Reading an antibody interface with a DUF1573 domain-containing protein

The starting design is an antibody Fv that sits against a patch of loops on its target, a DUF1573 domain-containing protein from a Saprospiraceae bacterium.

Target sequence: MKNLGPVLTCTLIMPLFLAFTSPLPVHFDKAEHDFGIIAQGIPQKAVFILKNTSDQPLILKRVKGSCGCTATSHTQEPIVPGASTEIEATYNAKSIGSFTKTISVHTNLQDEPFVLTIKGTVKPAE

Starting design: VH: QVQLQESGPGLVAPSQSLSITCTVSGFSLTSDNINWVRQPPGKGLEWLGMILANGRTRYNSALKSRLSISKDNSKSQVFLKMNSLHTDDTARYYCARTWKAVLLYWGQGTTVTVSS VL: DIVLTQSPASLSASVGETVTITCRASGNVLSLLAWYQQKQGKSPQLLVYYASKLLDGVPSRFSGSGSGTQYSLKINSLQPDDFGSYYCQHSLVPSTFGGGTKLEIK

Folding the sequences together gives this model.
């Protein structure tokens, strides 16, 4: 039996990519809530669960919807490391059609806000 | 009810290591953070560090190279170790549980004297 | 690290007087500031948390105020039981205490 074919070994040494990801300082149960098809004029509520995964106390400085059509509710108390809180967003559903709205969550843990999304389609209430 | 109690060696020689145990009851170490604080005789309070519910640790920047905090959740115990002792490490050592980002629940403290 | 500078370091006052102790932070502590009282030979006891919230059971003659880098503890109508040392602490990590204020009776 004959082994033929010298193989030119090109040793391409690829650097081991140490994919370092800074741990996020918080964890949301979801980044997006889809209401699906909803009736005009009937407000809809989404609840986002926020866990403080950092070593620092978490302060919710400001939680703001992208429009006046979305009302928000959040705690004024610090969230200790490892604890969770709820952020509520209520969509008023006054405008017919598809919507995508954001909620900006401003904290002490980073300069950039965390962004949550609500979406759906408003149909006439008939 | 929440309780914390420190137990330590009392007297330790310089250059040796200090080990203190904080035994807790009335809460779980898997849900709460524990801090260590010391107070030299006649002086103020000094934060030493903390161990989080998830086991991560943070330390006083000036003492970080000599400190180690660990715990055994099943025994409800938190451990403080300090290496390379000096006489100015003589202090009363406290463990304390976090409540609303502050220290509400304190142990009685245990005095450690570092002397030849 | 954030340094807390407490003033005054010591204070003599008479029963019935009103005193104010200050705590200045080298950076914004986001109202994560607590006040503790410590009696000789005892563990520290929490008085005020989140800058201005009074712990249940603490007499209403104690009050905390401030935000950002400037905080105060006020004690109205001092009582004999108010003797001892007072410490501020911020809860950012790493945490630090102020240097303390020793309150003595005249």
């Amino acid at each position: 039996m004959k082994n033929l074919g010298p193989v030119l070994t090109c040793t391409l040494i690829m650097p081991l990519f140490l994919a370092f990801t800074s741990p996020l300082p918080v964890h949301f149960d979801k980044a997006e809530h889809d209401f699906g098809i909803i009736a005009q004029g009937i407000p809809q509520k989404a609840v986002f669960i926020l866990k403080n995964t950092s070593d620092q106390p978490l302060i919710l400085k400001r939680v703001k919807g992208s429009c006046g059509c979305t009302a928000t509710s959040h705690t004024q108390e610090p969230i200790v490391p490892g604890a969770s809180t709820e952020i509520e967003a209520t969509y008023n559903a006054k405008s017919i059609g598809s919507f995508t709205k954001t909620i900006s969550v401003h904290t002490n843990l980073q300069d950039e806000p965390f962004v949550l999304t609500i979406k759906g389609t408003v149909k006439p209430a008939e | 009810q929440v309780q914390l109690q420190e137990s330590g060696p009392g007297l330790v020689a310089p250059s040796q290591s200090l080990s203190i145990t904080c035994t807790v009851s009335g809460f779980s170490l898997t849900s709460d953070n524990i801090n260590w604080v010391r107070q030299p005789p006649g002086k103020g309070l000094e934060w030493l560090g903390m161990i989080l519910a998830n086991g991560r640790t943070r330390y006083n920047s000036a003492l970080k190279s000599r400190l180690s905090i660990s715990k055994d959740n099943s025994k409800s115990q938190v451990f403080l170790k300090m290496n390379s002792l000096h006489t100015d490490d003589t202090a009363r050592y406290y463990c304390a549980r976090t409540w609303k980002a502050v220290l509400l629940y304190w142990g009685q403290g245990t005095t450690v004297t570092v002397s030849s | 690290d954030i340094v807390l500078t407490q003033s005054p370091a010591s204070l003599s006052a008479s029963v019935g007087e009103t005193v104010t102790i200050t705590c200045r932070a080298s950076g914004n502590v986001l109202s994560l500031l607590a006040w503790y009282q410590q009696k000789q030979g005892k563990s520290p006891q929490l008085l005020v948390y989140y800058a201005s919230k009074l712990l249940d059971g603490v007499p209403s003659r104690f009050s905390g105020s401030g935000s950002g880098t400037q905080y105060s503890l006020k004690i109205n109508s001092l009582q004999p039981d108010d003797f001892g040392s007072y410490y501020c602490q911020h809860s950012l990590v790493p945490s630090t205490f102020g240097g303390g204020t020793k309150l003595e009776i005249k």

Numbering runs sequentially along each chain, without an antibody numbering scheme. Heavy-chain R56 and R58 form salt bridges with target D55, and heavy-chain K100 pairs with target E77. Light-chain L32 rests on a nonpolar cluster of target P57, I59 and P78, while heavy-chain L52 lies against target D55 and P81. All structures and binding effects here are computed, not measured, and may be mistaken.

Q: What happens with L to Y at light-chain position 32, where leucine touches target P57, I59 and P78?

A: The variant is far inferior by the score, and the starting design remains the working design. No reliable bound arrangement emerges, so new contacts cannot be read. The rigid, larger ring may not fit where leucine does.

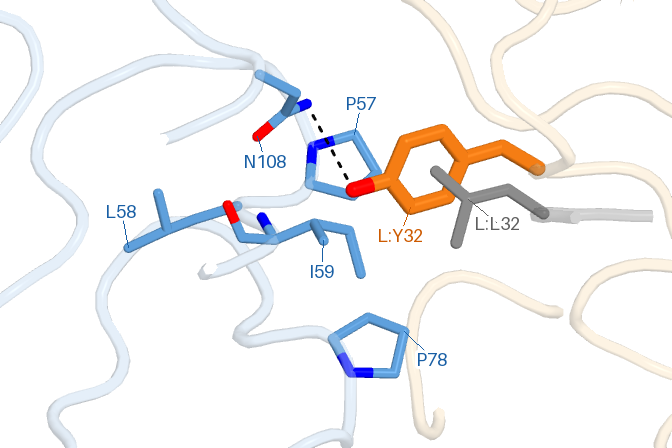
Light-chain L to Y at position 32, with the old side chain gray, the new one orange, and target residues including P57, I59 and P78 blue. The close-ups each come from a single predicted structure, whose polar contacts are dashed; the text follows the consensus of the predictions, so the two can differ.

Q: Heavy-chain A101 lies against target P57. How does A to F at position 101 fare?

A: By the score it is inferior, so alanine stays. The antibody cannot be placed with confidence, perhaps because this spot lacks room for a phenyl ring.

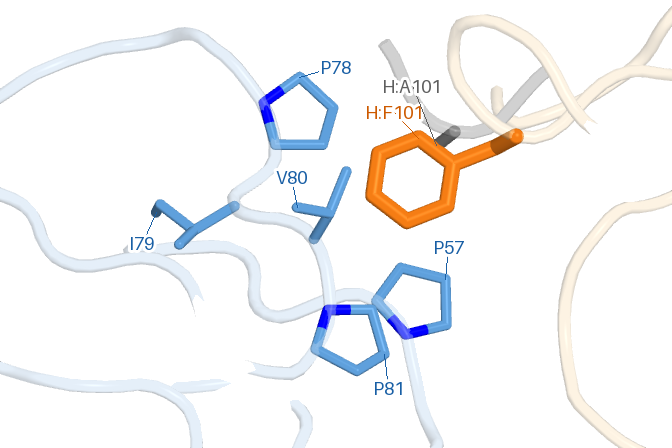
Heavy-chain A to F at position 101, near target P57, P78 and V80.

Q: Heavy-chain R58 touches target D55 and pairs with its charge. What does R to K at position 58 do?

A: The score hardly moves, and arginine is retained. Lysine keeps both interactions, and light-chain L30 picks up contact with target I59. Either positive side chain appears to serve.

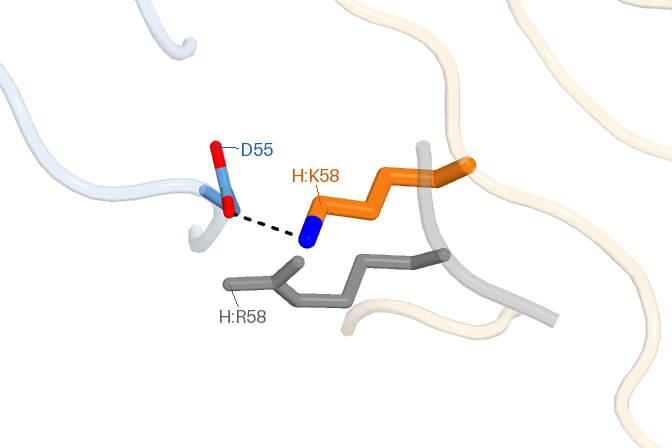
Heavy-chain R to K at position 58, beside target D55.

Q: Heavy-chain R56 also forms a salt bridge with target D55. What follows from R to T at position 56?

A: This variant is about level with the working design and is not adopted. Threonine makes no lasting target contact, which suggests that this particular bridge is dispensable.

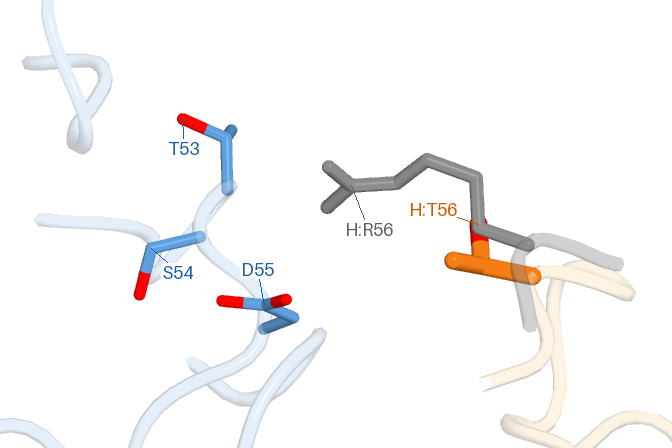
Heavy-chain R to T at position 56, near target T53, S54 and D55.

Q: Heavy-chain I34 has no consistent contact with the target. What about I to V at position 34?

A: The score is essentially unchanged, and isoleucine stays. Valine does not engage the target either, so the interface probably feels little of this small trim.

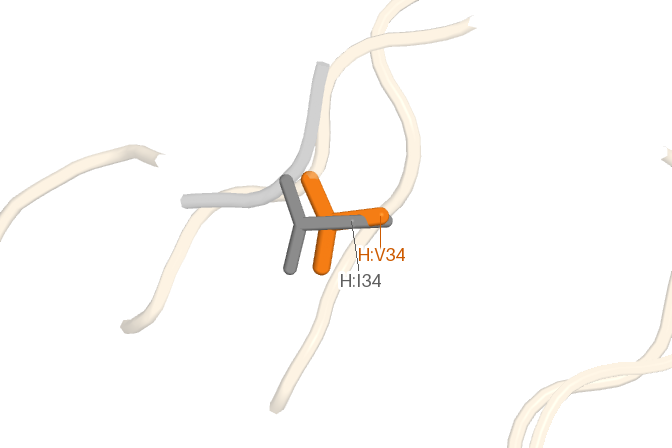
Heavy-chain I to V at position 34, with no target residue close enough to show.

Q: Light-chain Y50 rests on target P78. How does Y to L at position 50 compare?

A: It is superior by the score and becomes the working design. Leucine touches target E77 as well as P78. A smaller, nonaromatic side chain may settle more closely against the proline and its neighbour.

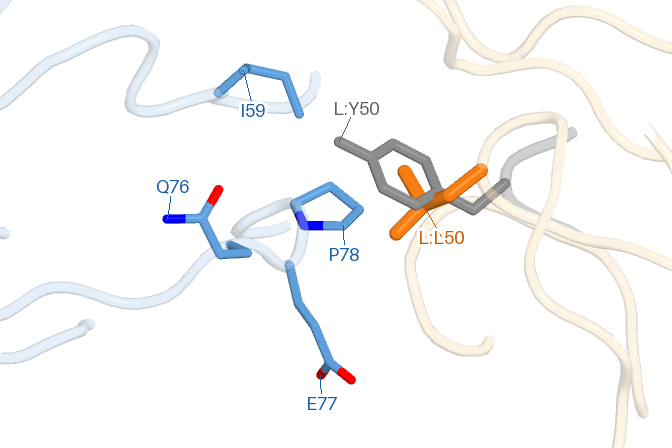
Light-chain Y to L at position 50, near target E77 and P78.

Q: Light-chain V93 lies against target Q56 and hydrogen-bonds to it through the backbone. What comes of V to Q at position 93?

A: The result is inferior by the score, and valine is kept. Glutamine preserves both interactions, so the contacts leave the drop unexplained.

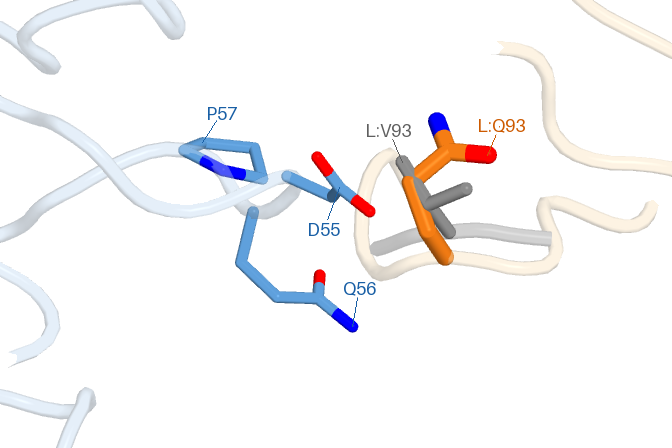
Light-chain V to Q at position 93, near target D55, Q56 and P57.

Q: Light-chain L32 spans target P57, I59 and P78. What is the effect of L to M at position 32?

A: Methionine proves inferior by the score and is set aside. It reaches target P57 and I59 but loses P78. Taken with the tyrosine variant, this suggests that leucine's branched shape matters beyond its being hydrophobic.

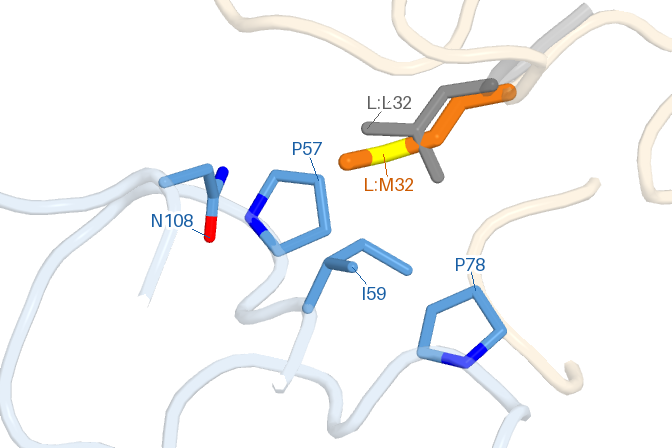
Light-chain L to M at position 32, beside target P57, I59 and P78.

Q: How about V to N at light-chain position 93, where valine has its packing and backbone hydrogen bond with target Q56?

A: The score marks it as inferior, so valine stays. Asparagine keeps the backbone bond and adds a hydrogen bond to target D55, but stops packing against Q56. Since both amides fall short, a compact nonpolar side chain probably suits this position.

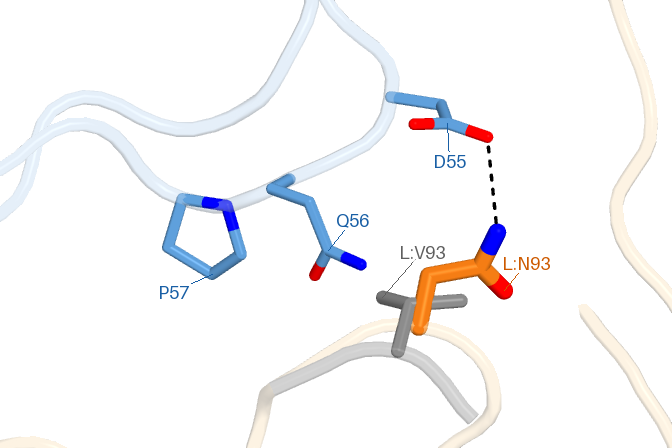
Light-chain V to N at position 93, near target D55 and Q56.

Q: Heavy-chain N33 only grazes target V80 and P81. Where does N to H at position 33 lead?

A: The variant is superior by the score, and histidine joins light-chain L50 in the working design. It lies against target P81 and hydrogen-bonds to that residue's backbone. The ring likely spans a gap that asparagine leaves open, supplying both a flat surface and a hydrogen-bond donor.

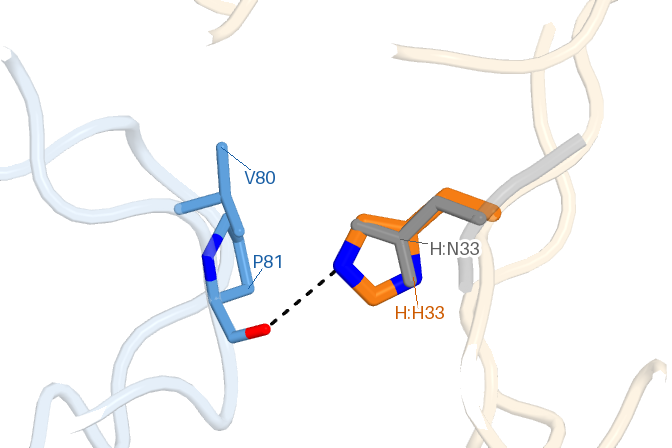
Heavy-chain N to H at position 33, beside target V80 and P81.

Q: Heavy-chain A101 now touches target P57 and P78. What does A to V at position 101 bring?

A: It roughly ties by the score, and alanine remains. Valine adds contact with target V80, while heavy-chain K100 stops packing against target E77. The gain and loss may cancel: there seems to be room for valine, though not for phenylalanine.

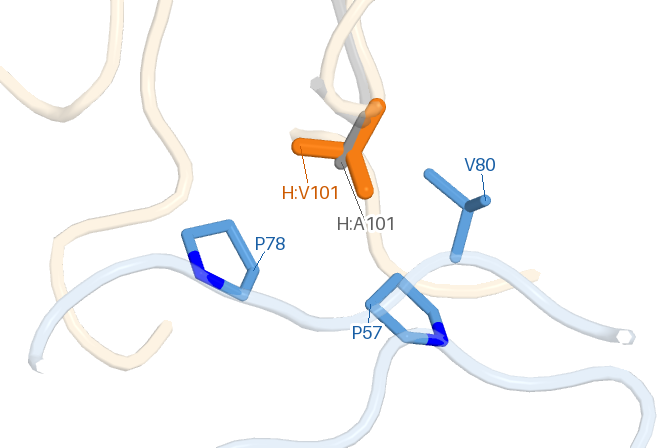
Heavy-chain A to V at position 101, near target P57, P78 and V80.

Q: Heavy-chain R56 leans on target D55 and forms a salt bridge with it. How does R to Y at position 56 turn out?

A: It comes out inferior by the score and is dropped. Tyrosine holds no stable target contact. Threonine gives up the same bridge without clear cost, so the cause may be the ring's bulk, or a greater reliance on arginine in the current working design.

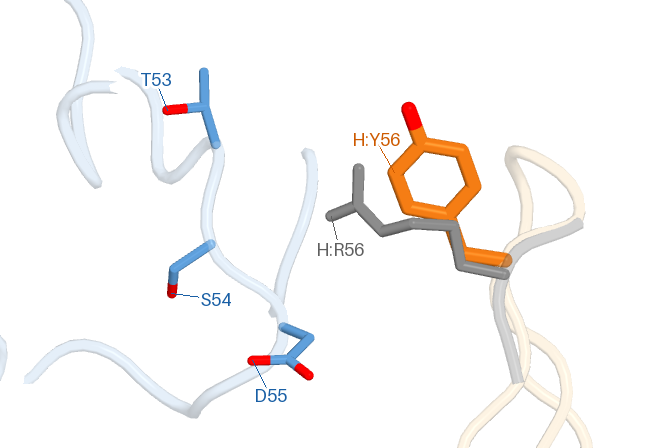
Heavy-chain R to Y at position 56, near target T53, S54 and D55.

Q: Heavy-chain R58 pairs with the charge of target D55. What happens with R to Y at position 58?

A: By the score this variant is far inferior, and arginine stays. Tyrosine touches target D55 but cannot form a salt bridge. Heavy-chain R56 loses its bridge too, and heavy-chain L52 comes away from target D55 and P81. Given that lysine is tolerated, positive charge here probably anchors the whole loop.

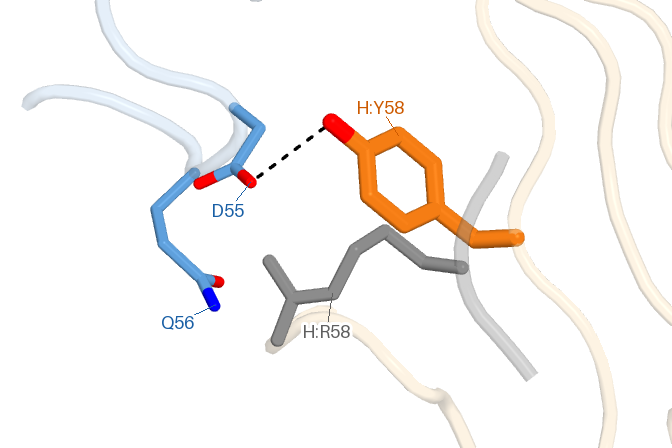
Heavy-chain R to Y at position 58, beside target D55 and Q56.

Q: Light-chain L30 sits against target N108. What results from L to D at position 30?

A: The substitution is superior by the score and is carried forward. Aspartate keeps the contact with target N108 and forms a salt bridge with target K61. The benefit likely comes from answering a positive charge that leucine cannot.

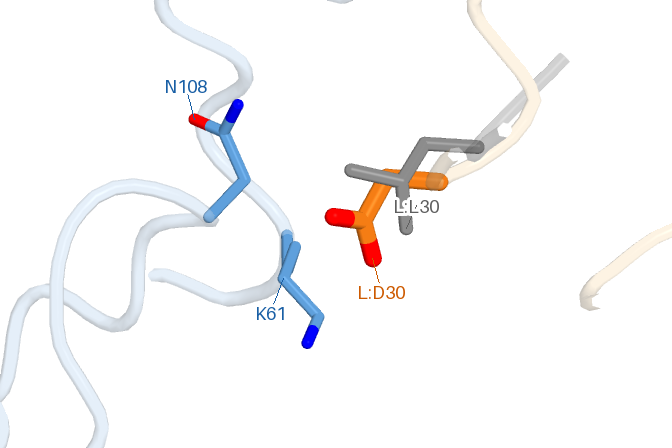
Light-chain L to D at position 30, near target K61 and N108.

The best design overall combines light-chain Y to L at position 50, heavy-chain N to H at position 33 and light-chain L to D at position 30. It is far superior to the start by the score. Its confidently predicted interface also includes a salt bridge from light-chain K53 to target E77.

Final design: VH: QVQLQESGPGLVAPSQSLSITCTVSGFSLTSDHINWVRQPPGKGLEWLGMILANGRTRYNSALKSRLSISKDNSKSQVFLKMNSLHTDDTARYYCARTWKAVLLYWGQGTTVTVSS VL: DIVLTQSPASLSASVGETVTITCRASGNVDSLLAWYQQKQGKSPQLLVYLASKLLDGVPSRFSGSGSGTQYSLKINSLQPDDFGSYYCQHSLVPSTFGGGTKLEIK

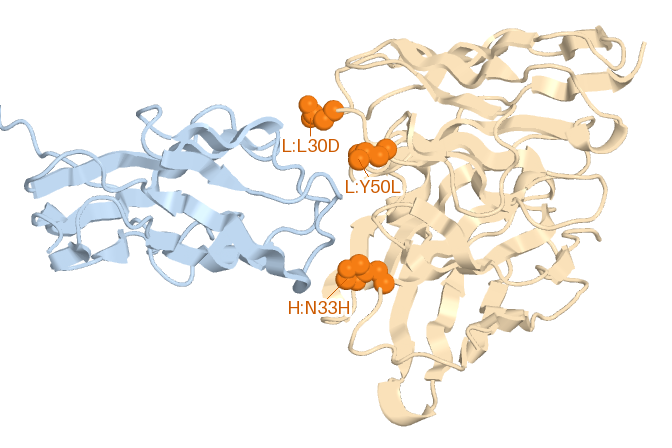
The final complex, with the target pale blue, the binder pale orange and the substituted side chains as orange spheres.

The predictions favor matched charges around a closely fitted nonpolar patch. Target D55 calls for a positive side chain at heavy-chain position 58, target K61 suits aspartate at light-chain position 30, and target E77 is met by heavy-chain K100 and light-chain K53. Leucines at light-chain positions 32 and 50 cover the target's P57, I59 and P78 cluster. Histidine at heavy-chain position 33 suits target P81, and valine at light-chain position 93 suits target Q56.

The predictions disfavor tyrosine or methionine at light-chain position 32, amides at light-chain position 93, and bulky aromatic rings at heavy-chain positions 56, 58 and 101.